Substitutions in a minibinder against a MarR family regulator

The target was a MarR family transcriptional regulator from Parvibaculaceae. Its site was mostly helical, mixing nonpolar surface with charged side chains.

Target sequence: MPNAETHAERAAADMTNELSLEGEFAWSVYDVQRLIGRLFDRRMREIGLTQAQGRVLAALRRTDGQIQTALADMLDMERAPLGKLVDRLEEAGFVRRKPDAQDRRVKRVYLTQKFASVAAEMVSLGEEIFDPALQGISVAELERVTNALLRIKTNLMALDEANGEPAT

Starting 85-residue minibinder: SEQAEENARDAQILRDFAEKISKSKSESTRIVAAKMNALLDEVQALMDSGLDKSAEIQALLEEALNLLVSHAEDYMAGYLSVDGR

Structure prediction before any mutation:
Amino acid sequence: MPNAETHAERAAADMTNELSLEGEFAWSVYDVQRLIGRLFDRRMREIGLTQAQGRVLAALRRTDGQIQTALADMLDMERAPLGKLVDRLEEAGFVRRKPDAQDRRVKRVYLTQKFASVAAEMVSLGEEIFDPALQGISVAELERVTNALLRIKTNLMALDEANGEPAT
Amino acid sequence: SEQAEENARDAQILRDFAEKISKSKSESTRIVAAKMNALLDEVQALMDSGLDKSAEIQALLEEALNLLVSHAEDYMAGYLSVDGR
């Protein structure tokens, strides 16, 4: 007679909360992003930039010359902590403040050409992470994964728009 | 002039970065380096012409910088994400 505990263990495994394929996908995406972020954060600290400073530079790359309140809002930060980040970036030469033409008490933040050094370091750091992370993954496999993720992103953006605020 | 000296400095900075990434194991990174170097070769030719081409030089330098930055953004998208990417 088969061991009843073994049968019950199999039945319990079949009935337990095993992750669905969708659940395994969701946690895999979360873990990959989290690990990439930790590796980037460690390497960024080695070159003297915090993730928060990098986020300021990236926001200015998208829209240069923002006022600090708009920049704080974009980054979901309080004004005082943002001001300290901008102070440090200005001291390091990566940004420059200029008075707003209409209200000189308001300062606009601009990237300097020293930003090229940050971009070059980011490429180097990205390769130091992705070369080993993608070991054993063919170009064709990476392309298939990337294309699937892009389609999922598009579907989620459409769902978000249907259920929420219009995109601006 | 001050602008000519600044352009030369910027060109050298970008040339140094293109050289650094030209040695990458990544084909896409080497392609970016090659495109940057082609633009910087055009910059050098304009500087060697002896004509005042500062505006054209600055446009080429900006294009080379944009290649580098766009490539960096590809690596950093998840790490440095801001709303609206």
């Amino acid at each position: 007679m088969p061991n009843a505990e073994t049968h019950a263990e199999r039945a319990a495994a079949d009935m337990t909360n095993e992750l669905s394929l969708e659940g395994e996908f969701a946690w895999s995406v979360y873990d990959v992003q989290r690990l990439i972020g930790r590796l980037f954060d460690r390497r960024m600290r080695e070159i003297g930039l915090t993730q928060a400073q990098g986020r300021v530079l990236a926001a200015l790359r998208r829209t240069d010359g923002q006022i600090q309140t708009a920049l704080a809002d974009m980054l979901d930060m309080e004004r005082a902590p943002l001001g300290k980040l901008v102070d440090r970036l200005e001291e390091a030469g990566f940004v420059r403040r200029k008075p707003d033409a209409q209200d000189r008490r308001v300062k606009r933040v601009y990237l300097t050409q020293k930003f090229a050094s940050v971009a070059a370091e980011m490429v180097s750091l990205g390769e130091e992470i992705f070369d080993p992370a993608l070991q054993g993954i063919s170009v064709a496999e990476l392309e298939r994964v990337t294309n699937a993720l892009l389609r999922i992103k598009t579907n989620l953006m459409a769902l978000d728009e249907a259920n929420g605020e219009p995109a601006t | 002039s001050e602008q000519a000296e600044e352009n030369a400095r910027d060109a050298q900075i970008l040339r140094d970065f293109a050289e650094k990434i030209s040695k990458s194991k990544s084909e896409s990174t080497r392609i970016v380096a090659a495109k940057m170097n082609a633009l910087l070769d055009e910059v050098q030719a304009l500087m060697d012409s002896g004509l005042d081409k500062s505006a054209e030089i600055q446009a080429l330098l900006e294009e080379a910088l944009n290649l580098l930055v766009s490539h960096a953004e590809d690596y950093m998208a998840g790490y440095l994400s801001v709303d609206g990417r």

All structures and outcomes were computed rather than measured, so they may be mistaken.

With E73Q+Y75R+G84N introduced, predicted affinity fell far below that of the start. In the binder's third helix, Glu73 had formed a salt bridge with target Arg61, while Tyr75 had covered target Val123, Gly126, Glu127 and Phe130. The variant could not be placed reliably, leaving the cause unresolved.

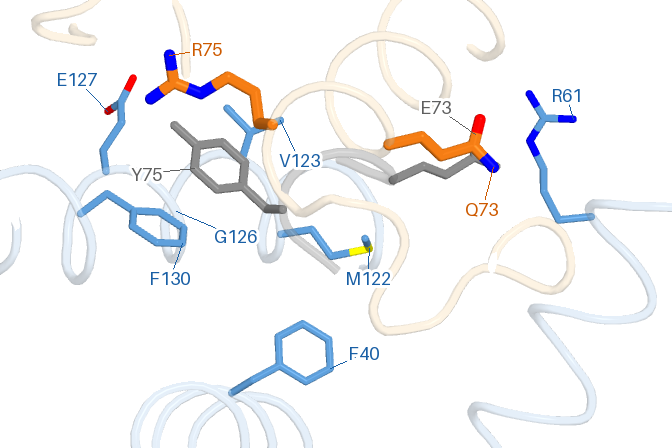
Y75R and E73Q near target Arg61 and Glu127, with old side chains gray, new ones orange and target residues blue. In every panel, a dashed line is a polar contact in that particular model; a bond that most other predictions lack is treated as absent in the text.

D10N+N66D+Y75K underperformed the start in predicted binding. It replaced the Tyr75 ring along with Asp10, which had rested against target Gln113, and Asn66, which had grazed target Arg61. No dependable pose emerged to explain the decline.

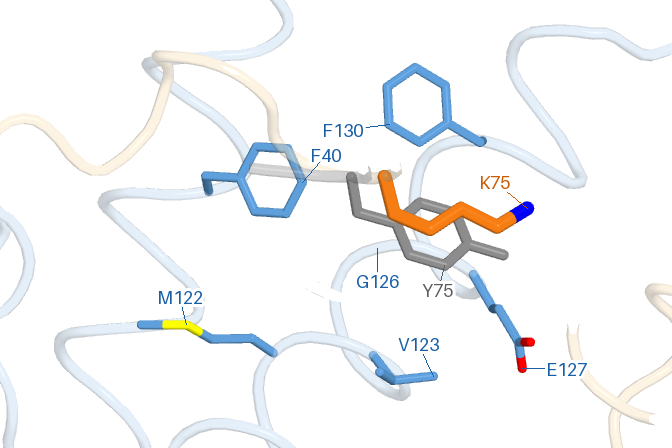
Y75K, overlaid on the earlier pose, near target Val123 and Glu127.

For S24Y, predicted binding was higher. The loop serine had hydrogen-bonded to target Glu127. Tyrosine lay against that residue and bonded to target Ser124 and Glu128, while binder Ser26 bonded to Glu127 and binder Lys25 paired with target Asp131. This broader polar network probably helped, and the variant became the best design so far.

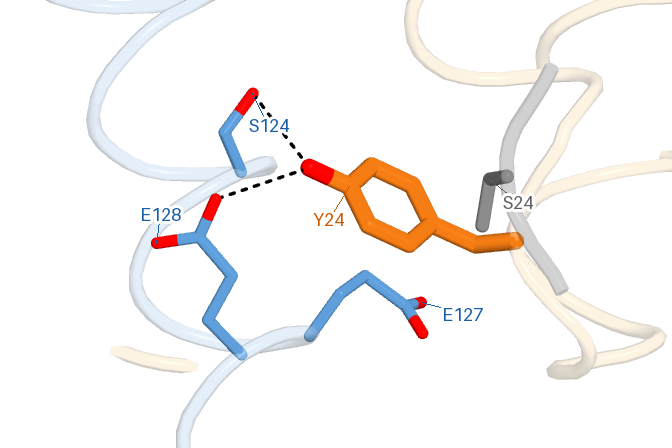
S24Y beside target Ser124, Glu127 and Glu128.

Variant F17A+Y79W had higher predicted affinity than the best design so far. In the first helix, alanine kept only target Ala116 among phenylalanine's partners, but binder Ile21 gained target Ala120, suggesting that less bulk let the helix settle. Loop residue Trp79 retained target Met44 but lacked tyrosine's hydrogen bonds. Both substitutions were carried forward.

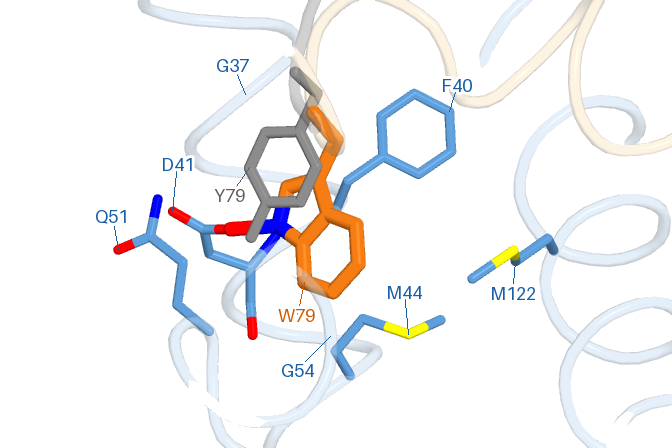
Y79W among target Phe40, Asp41, Met44 and Gln51.

Once L61V+L68K+M76Q was introduced, modelled affinity dropped sharply. Binder Leu68 had covered target Ala116 and Ala119, and binder Met76 had met target Phe40 and Met122. Polar replacements plausibly suited these greasy surfaces poorly, though no trustworthy pose supported that reading.

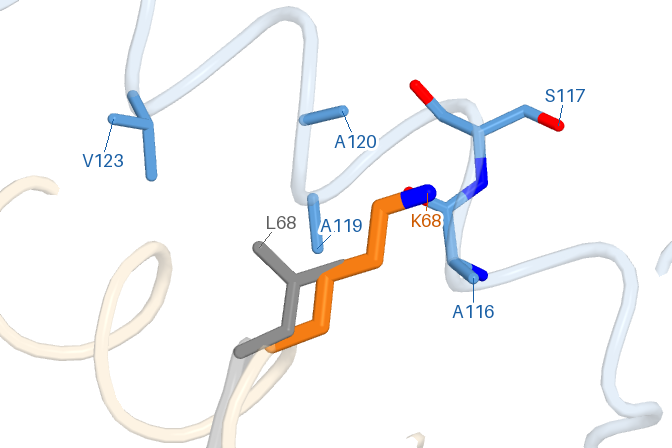
L68K, overlaid on the earlier pose, near target Ala116 and Ala119.

E73R+R85A was predicted to trail the best design so far. Reversing the charge at binder position 73 removed the salt bridge to target Arg61. That seemed the likelier cause, since binder Arg85 had only brushed target Arg62.

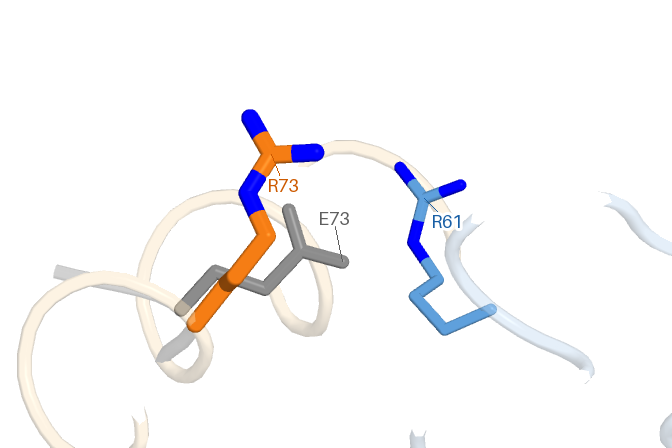
E73R beside target Arg61.

For E6Y+I21A+N66E, computed binding was much lower. Shortening binder Ile21 removed its contacts with target Ala120 and Val123, while position 6 made no lasting contact either way. Binder Glu66 gained a salt bridge to target Arg61, apparently too little to offset the lost hydrophobic packing.

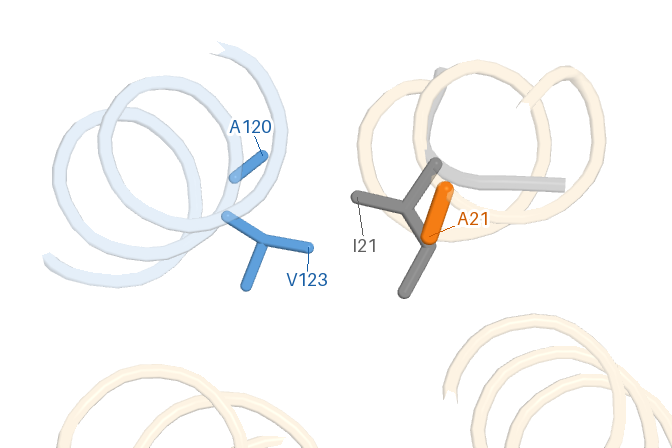
I21A opposite target Ala120 and Val123.

The reversion W79Y had predicted affinity similar to the best design so far. Tyrosine traded target Met44 for Gly37, Phe40 and a hydrogen bond to Asp41. Either ring seemed acceptable, pointing to F17A as the source of the earlier gain. Trp79 stayed.

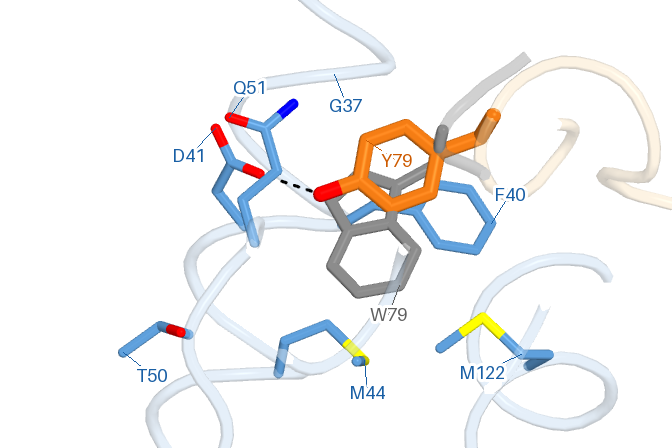
W79Y among target Gly37, Phe40, Asp41 and Met44.

With K20A+Y24S+L65A in place, expected affinity held steady. Binder position 20 lost its salt bridge to target Glu121, position 24 returned to bonding target Glu127, and position 65 withdrew from target Ala116. The contacts did not explain why this cost so little, and the variant was not kept.

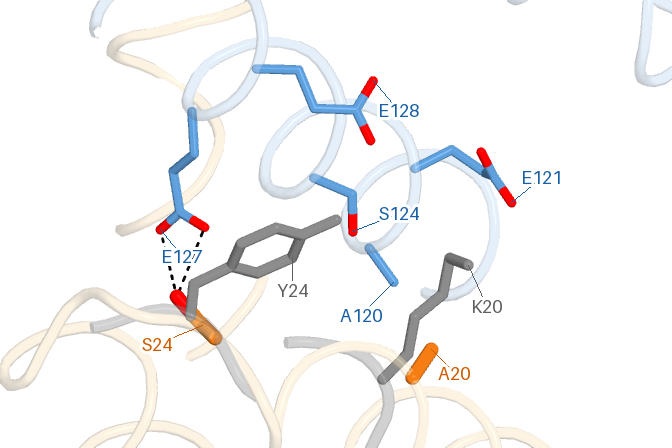
Y24S and K20A near target Glu121, Ser124 and Glu127.

L14H+Y24S+S70A outperformed the best design so far in predicted binding. In the first helix, His14 preserved leucine's contact with target Ala116 and added a hydrogen bond to target Gln113, which binder Glu62 also engaged. Binder Ser24 bonded to target Glu127, and binder Ala70 had no stable partner. Histidine's polar ring may have helped, but its effect was not isolated. All three substitutions were kept.

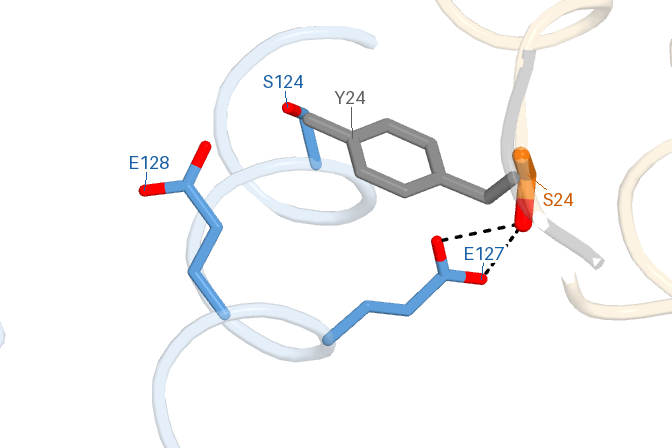
Y24S beside target Ser124, Glu127 and Glu128.

After I13A+E62Q, predicted affinity fell. Binder Gln62 maintained the hydrogen bond to target Gln113, whereas Ala13 gave up isoleucine's contact with target Lys114. Losing that nonpolar bulk was the more plausible cost.

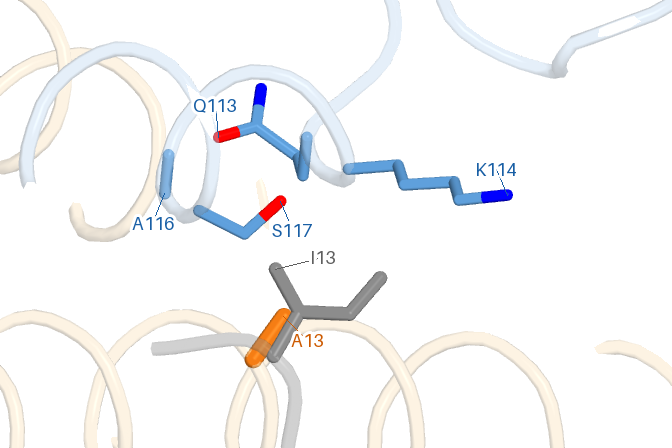
I13A near target Gln113, Lys114 and Ala116.

For V69G+Y75K+A77G, modelled binding was far higher. Binder Lys75 still lay along target Val123 and replaced tyrosine's hydrogen bond to target Glu127 with a salt bridge. Binder Gly69 only skimmed target Arg61 and Phe115, where valine had packed, and Gly77 brushed target Phe130. Binder Leu65, Ala72 and Glu73 gained target Leu111, Met122 and Ala58 respectively, suggesting a better-seated third helix. Y75K had also appeared in a losing variant, so its companions probably mattered. The set was carried forward.

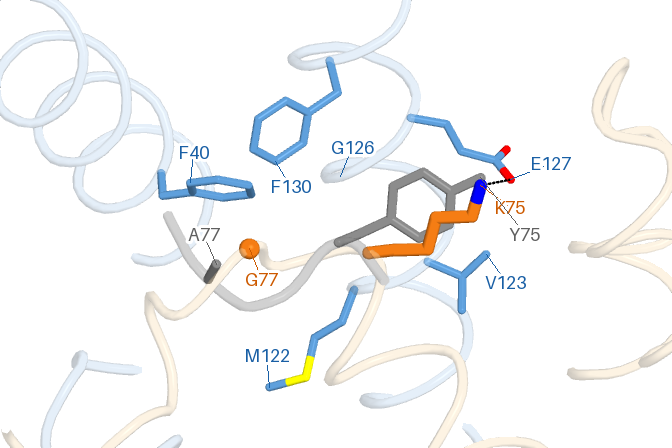
Y75K and A77G near target Val123, Glu127 and Phe130.

Variant A17Y+M76R showed much lower predicted affinity than the best design so far. Binder Met76 had nestled among target Phe40, Met44, Met122 and Leu125, whereas arginine kept only Phe40. Binder Tyr17 reached target Ser117 and Ala120, but its neighbours Lys20 and Ile21 lost packing. Charge in a hydrophobic pocket and renewed bulk on the first helix could both have hurt.

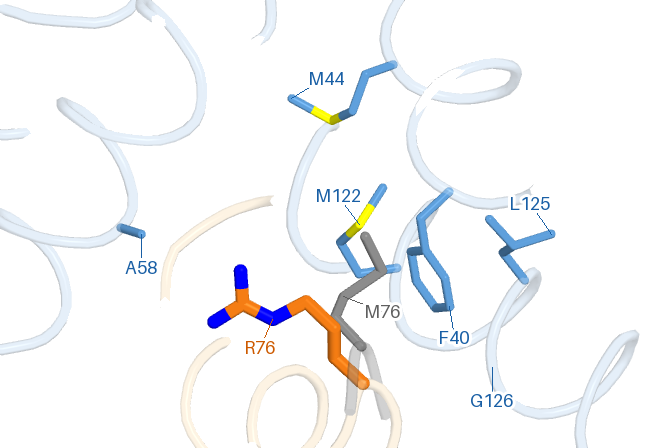
M76R among target Phe40, Met44, Met122 and Leu125.

With I21V+M76Y+W79L introduced, computed affinity fell steeply. Binder Val21 retained isoleucine's partners, but Tyr76 left methionine's pocket for target Val123, Gly126 and Phe130. Binder Leu79 lacked the hydrogen bond to target Asp41 and the backbone bonds to Gln51 and Arg55 that tryptophan had by then acquired. The helix end and loop had apparently shifted.

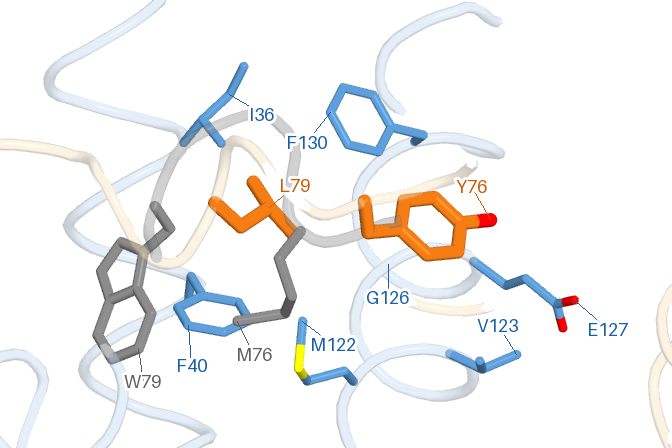
W79L and M76Y near target Phe40, Val123 and Phe130.

K20H+N66Q+A72Y underperformed the best design so far in predicted binding. Binder His20 exchanged the salt bridge with target Glu121 for a hydrogen bond to Ser124, while binder Gln66 and Tyr72 both engaged target Arg61. However, binder Leu65 lost target Leu111, and binder Glu73 lost target Ala58 and its salt bridge to Arg62. The bulky ring may have displaced the helix.

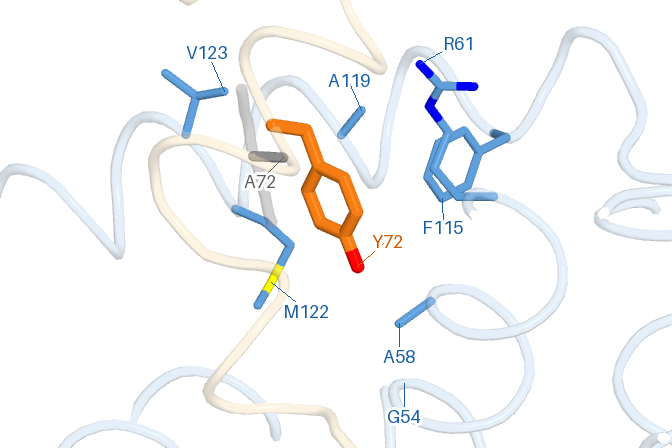
A72Y among target Arg61, Phe115, Ala119 and Met122.

The best design overall carried L14H+F17A+V69G+Y75K+A77G+Y79W and was predicted to bind far better than the start, with a confidently modelled interface.

Final sequence: SEQAEENARDAQIHRDAAEKISKSKSESTRIVAAKMNALLDEVQALMDSGLDKSAEIQALLEEALNLLGAHAEDKMGGWLSVDGR

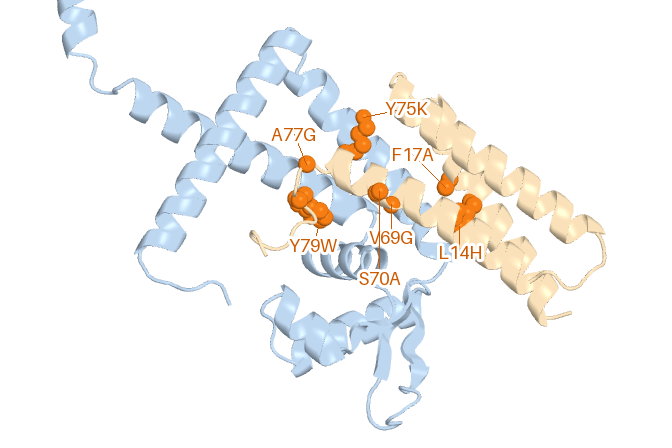
The final complex, with the target pale blue, the binder pale orange and side chains differing from the start as orange spheres.

Against this target, the predictions favored a hydrophobic centre: binder Ile21 and Leu68 against the target's alanine-rich helix, Met76 in the pocket by target Phe40, and tryptophan or tyrosine at 79. Small residues at binder positions 17, 69 and 72 appeared to let the helices settle. Around them, the favored design paired binder Ile13 with target Lys114, His14 with target Gln113, Glu73 with target Arg61 and Arg62, and Lys75 with target Glu127, while position 24 accepted serine or tyrosine. Although most substitutions were tested in groups, the predictions argued against alanine at 13 or 21, charge at 68 or 76, large rings at 17, 72 or 76, and losing the acid at 73.